User: An arginine sits in a loop beside a phenylalanine and two prolines on my target, the RES domain-containing protein from Reinekea.

Target sequence: MPPVADTHQPSWTHHRVVHSRFPPTNLFDTVDLDDQRLLAELEGETNDRLMNWSEWLPADEFHSGPGWGAVMAAFCHFRPGRFNTVHFGAYYAADSVECAISEWSYHQAIFWRDHRFTDLADATVRAYTGKVTVPLVDVRSDVSLHQDDYQASQERGELGYRAGEPGFLFTSTRHPKGECIALLKPSATTAVTQAGHYSVHWDGETFTQYARLSDYWDIPRR

Starting minibinder: HKLTLQEVMKQVAKIQDDFLRQIQEAREEKGGKLTREDLEPLVVDFFKQTDELLEKNGHKDYFNA

The two are predicted to dock like this:
Amino acid sequence: MPPVADTHQPSWTHHRVVHSRFPPTNLFDTVDLDDQRLLAELEGETNDRLMNWSEWLPADEFHSGPGWGAVMAAFCHFRPGRFNTVHFGAYYAADSVECAISEWSYHQAIFWRDHRFTDLADATVRAYTGKVTVPLVDVRSDVSLHQDDYQASQERGELGYRAGEPGFLFTSTRHPKGECIALLKPSATTAVTQAGHYSVHWDGETFTQYARLSDYWDIPRR
Amino acid sequence: HKLTLQEVMKQVAKIQDDFLRQIQEAREEKGGKLTREDLEPLVVDFFKQTDELLEKNGHKDYFNA
């Protein structure tokens, strides 16, 4: 009889950040809240028009409509992560935007250091929120899956992918007390909602600070 | 001949500056408020320019990784 994996469905809102091509300064400072919302909407729609959604997923996991493009992107164009390899994608998110930024910053810093990018720079990240729809494999207590060497966690991810498991609930090794998910199927999350943009500061070696890009509200005329 | 990531990012910054200039010019022309019809062509063209640059240099998924 196969062992029963421990499962848990997190109740918290999951947060994912992705690298945005929008400039980190001088755009969000000069447009009002309606324009900011419209730009974010156009960013998502324009990304969706450029994606090939059928390449990496079975037909019954294809999702379209508002809020699905950002989910599907994780399964169509991906790099290896803690629980995925070059052969399949995963949707990574965290229990707070702060944890999501820490996780993104860690991996992006490795990429920029590997390319010897030493200039001062700011990056823009785009945030999304959603909810987990099914119980996930709960691996929070499995120390072997929380190492900086991803071999064991990628092997576990591949077994889960082949077995049709929906994903993993694990702890952040990059943000203290943070919790993370790695979803192996689009159906394991709701459609996601855009949750703004953040600037993240690169000092030539690491990401050191982040800021929410400002919003403005109109004061009602009397 | 592929550019380094550093060279690519400098060219992305130039495309971003041009996008900002286009946004500012459109806002001035329209009295400070933009519609979807004003913005969509600018965003689509901006994405096309950055995608072409990134794909040519082996970084197609750079912004959506």

How does the binder sit there?

Advisor: Two helices and a tail surround that residue, the target's Arg21. All structures and outcomes here are computed, not measured. Each trial alters the incumbent, the best binder so far.

User: Take Lys10→Glu with Leu20→Phe, in the first helix. Lys10 grazes the target's Asp119; Leu20 rests on its Pro23, Asn26 and Leu27.

Advisor: The prediction hardly moves, so neither is kept. Glu10 lies near the like-charged Asp119, while Phe20 covers the target's Leu27 and Thr30.

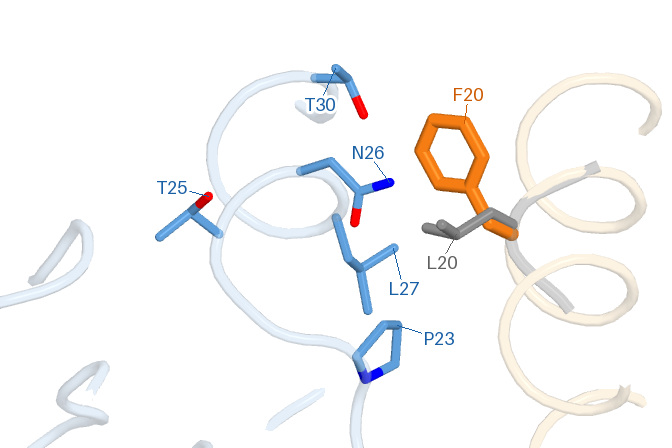
Leu20→Phe near the target's Pro23, Leu27 and Thr30, with the old side chain gray, the new orange and target residues blue. These views use one predicted model apiece and draw its polar contacts as dashes; a bond that most other predictions lack is treated as absent in the text.

User: What about Phe63→Leu? This tail residue lies against the target's His19, Ser20 and Arg21.

Advisor: It is predicted to bind worse and is dropped. Leucine loses Ser20, suggesting that a broad ring fits this surface better.

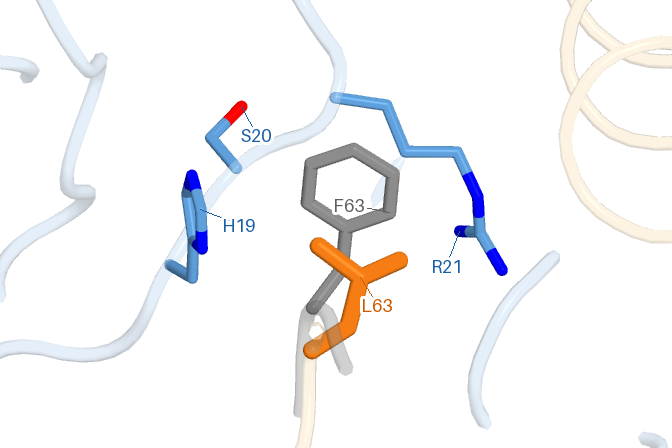
Phe63→Leu beside the target's His19, Ser20 and Arg21.

User: Next, Leu39→Phe and Asp61→Gly. Leu39, in the second helix, touches the target's Leu38 and Leu39; Asp61 hydrogen-bonds to its His77.

Advisor: The pair ties in the prediction and is set aside. Phe39 also reaches the target's Asp35, while glycine gives up the hydrogen bond, so the effects may cancel.

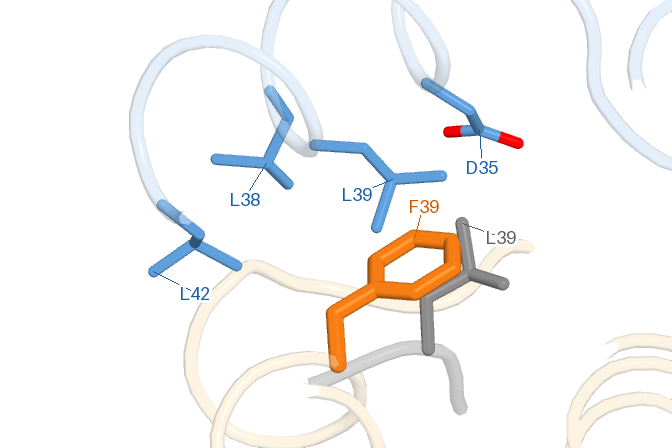
Leu39→Phe near the target's Asp35, Leu38 and Leu39.

User: And Glu40→Lys? The glutamate touches the target's Leu42, pairs with its Arg49 and sits near its Glu45.

Advisor: Expected affinity is about the same, so glutamate stays. Lysine retains Leu42, and losing the salt bridge may be offset by relieving repulsion from Glu45.

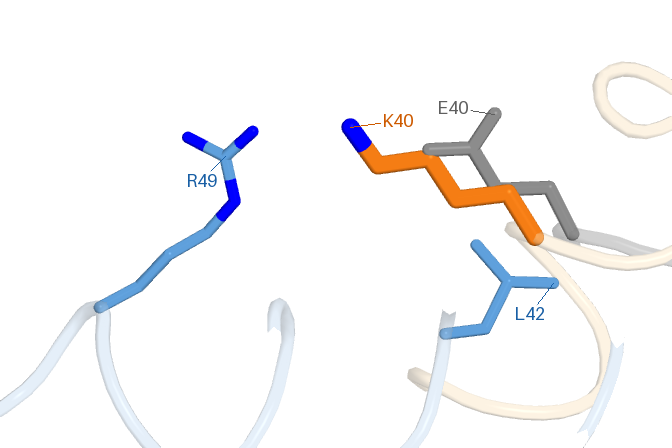
Glu40→Lys beside the target's Leu42 and Arg49.

User: How does Phe47→Tyr fare? Phe47 contacts the target's Arg21, Glu43, Thr46 and Asn47.

Advisor: It comes out level in the prediction and isn't adopted. Tyrosine keeps those contacts, including a backbone hydrogen bond to Arg21, so its hydroxyl apparently adds little.

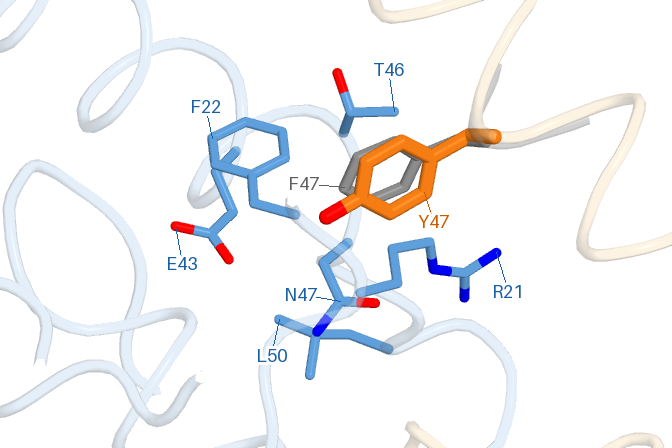
Phe47→Tyr among the target's Arg21, Glu43, Thr46 and Asn47.

User: At the tail's tip, consider Asn64→Lys with Ala65→Glu. Asn64 brushes the target's Met51 and His77; Ala65 touches its Arg79.

Advisor: The modelled interaction is essentially unchanged, and the incumbent stands. Lys64 meets the target's His77 and Phe78, and Glu65 forms salt bridges with its Arg16 and Arg126. Such pairs may barely repay the cost of shedding water.

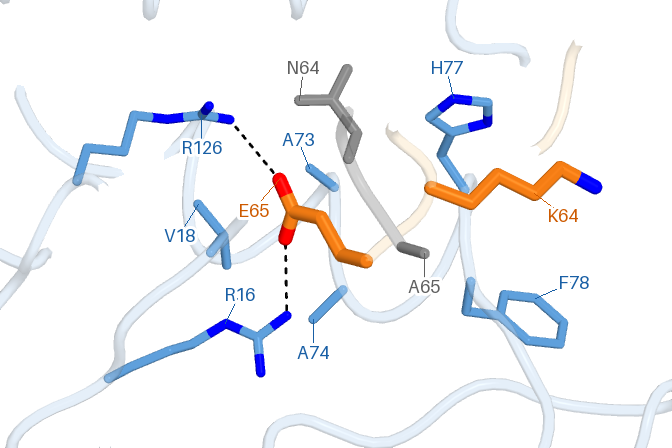
Asn64→Lys and Ala65→Glu near the target's Arg16, His77, Phe78 and Arg126.

User: What of Leu5→Lys with Gln24→Phe, both in the first helix? Leu5 leans on the target's His115; Gln24 skims its Thr30.

Advisor: Together they are expected to reduce affinity and are discarded. Lys5 hydrogen-bonds to His115, and Phe24 finds no lasting partner. A charge near the target's aromatics or an exposed ring could be responsible.

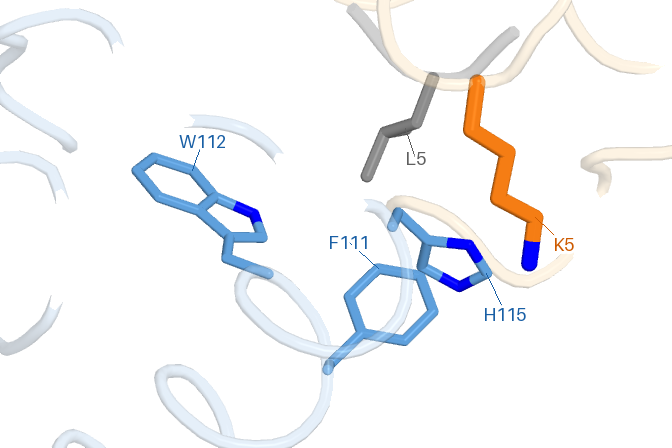
Leu5→Lys near the target's Phe111, Trp112 and His115.

User: Now Phe46→Tyr, where the second helix presses on the target's Arg21 and Phe22?

Advisor: The modelled interaction gets weaker, so it isn't kept. Tyr46 hydrogen-bonds to Arg21's backbone, while the binder's Gln16 loses its own bond there. The hydroxyl may displace an existing partner.

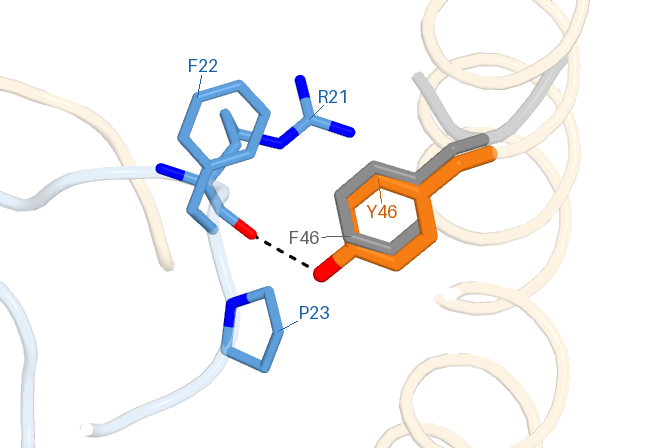
Phe46→Tyr beside the target's Arg21, Phe22 and Pro23.

User: And Phe63→His, again at the ring against the target's His19, Ser20 and Arg21?

Advisor: It falls behind in the prediction, and phenylalanine remains. Like leucine, histidine loses Ser20, and the binder's Gln16 and Phe46 also let go of Arg21. Both smaller side chains probably cover this loop less well.

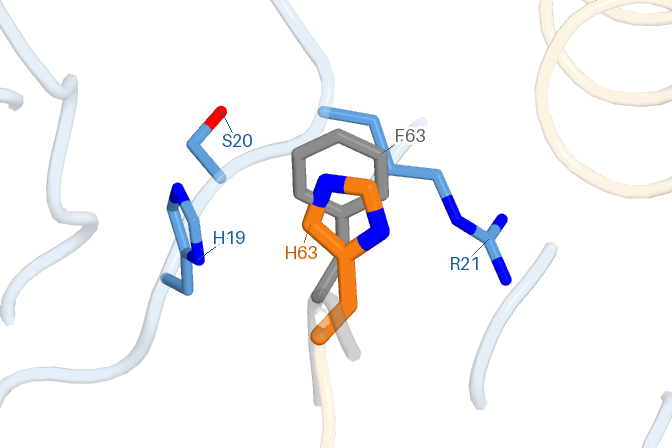
Phe63→His beside the target's His19, Ser20 and Arg21.

User: Next door is Tyr62→Phe. The tyrosine touches the target's His19, Phe111 and Trp112, hydrogen-bonding to the last.

Advisor: This is predicted to bind better and becomes the incumbent. Phenylalanine keeps all three neighbors without that bond, so the hydroxyl may have cost more to bury than it returned.

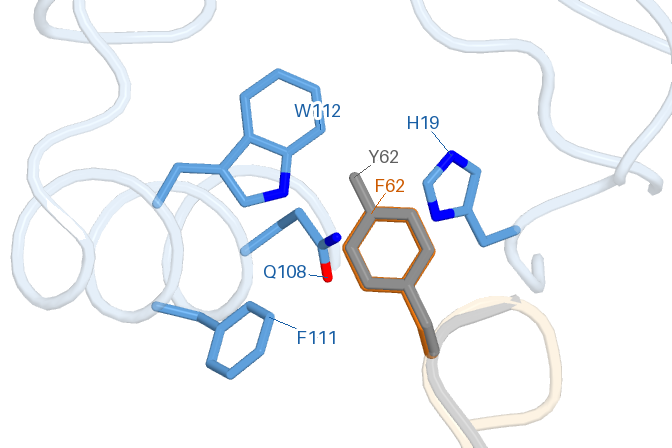
Tyr62→Phe among the target's His19, Phe111 and Trp112.

User: What about Leu20→Val with Phe46→Leu? Leu20 covers the target's Pro23, Asn26 and Leu27, and Phe46 its Arg21 and Phe22.

Advisor: The modelled interaction gets stronger, and both carry forward. Val20 touches only Asn26, while Leu46 keeps both partners. Smaller nonpolar groups may settle more easily around this loop, though neither replacement can be credited alone.

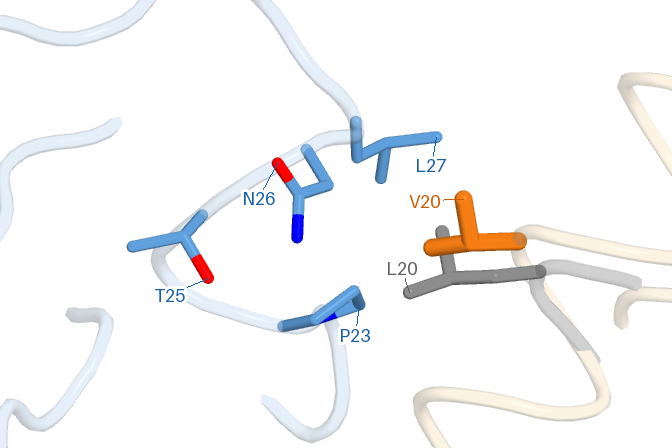
Leu20→Val near the target's Pro23, Asn26 and Leu27.

User: How about Glu40→Asp, shortening the side chain that meets the target's Leu42 and Arg49?

Advisor: Predicted binding holds steady, so Glu40 stays. Aspartate keeps both contacts and avoids the target's Glu45. Given the lysine result, this position seems tolerant.

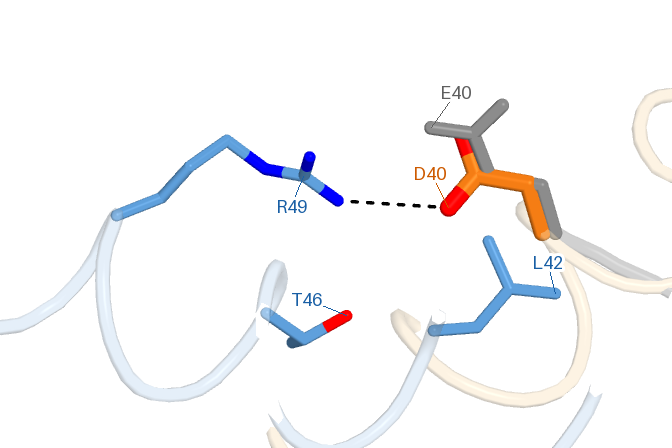
Glu40→Asp near the target's Leu42, Thr46 and Arg49.

User: Consider Leu34→Gln with Phe62→Ser. Leu34, between the helices, grazes the target's Asp35 and Leu38; Phe62 sits against its His19, Phe111 and Trp112.

Advisor: The pair comes out ahead in the prediction, giving a new incumbent. Gln34 hydrogen-bonds to Asp35, and Ser62 leaves the aromatics to bond with the target's Arg79. The binder's Leu5 now reaches Trp112, perhaps compensating for the ring. Either replacement could drive the gain.

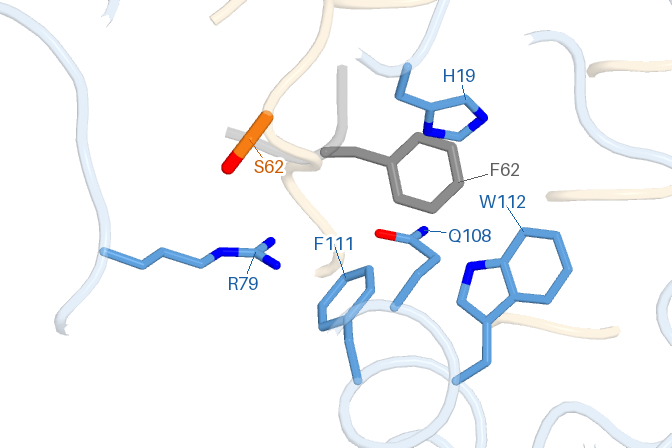
Phe62→Ser near the target's His19, Arg79, Phe111 and Trp112.

User: And Lys48→His? This second-helix lysine now lies along the target's Leu50.

Advisor: It is predicted to bind far worse and is rejected. Histidine scarcely reaches Leu50, which lysine's long hydrocarbon stem probably covers better. Farther off, the binder's Leu5 and His59 lose the target's Trp112 and His115, respectively.

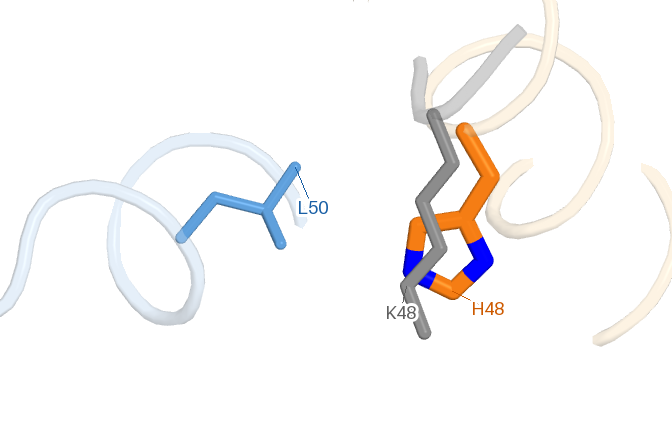
Lys48→His beside the target's Leu50.

User: What does Gln24→Arg do, where glutamine only brushes the target's Thr30?

Advisor: Expected affinity drops sharply, so glutamine stays. Arginine makes no stable contact, and the binder's distant His59 and Asp61 lose hydrogen bonds to the target. Local contacts don't explain so large a loss.

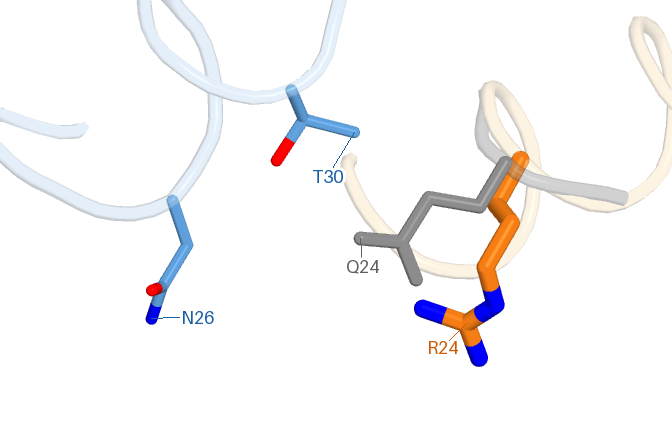
Gln24→Arg near the target's Asn26 and Thr30.

User: Which design is best overall?

Advisor: The one carrying Leu20→Val, Leu34→Gln, Phe46→Leu and Tyr62→Ser, the last by way of phenylalanine. It is predicted to bind far better than the start, with a confidently modelled interface.

Final sequence: HKLTLQEVMKQVAKIQDDFVRQIQEAREEKGGKQTREDLEPLVVDLFKQTDELLEKNGHKDSFNA

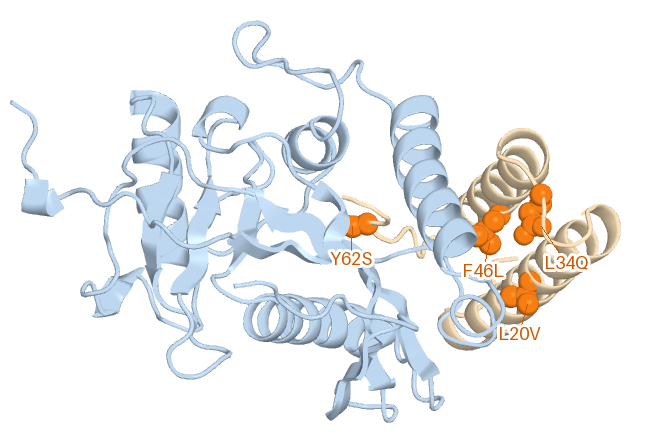
The final complex, with the target pale blue, the binder pale orange and side chains that differ from the start as orange spheres.

User: So what does this target want?

Advisor: The predictions favor surrounding its Arg21 loop with the binder's Gln16 for a backbone hydrogen bond, Asp51 for a salt bridge, and nonpolar Phe19, Leu46, Phe47 and Phe63. Binder Leu5 and Met9 cover the target's Trp112 and Phe117, while Arg36, Leu39, Val43 and Lys48 line its helices from Leu38 to Leu50. Several of these are never varied, so their roles rest on contacts alone.

The predictions also favor two pairs: compact Val20 with Leu46, and polar Gln34 with Ser62. Binder position 40 accepts either charge. They disfavor tyrosine at 46 or 62, leucine or histidine at 63, histidine at 48, arginine at 24, and Lys5 combined with Phe24.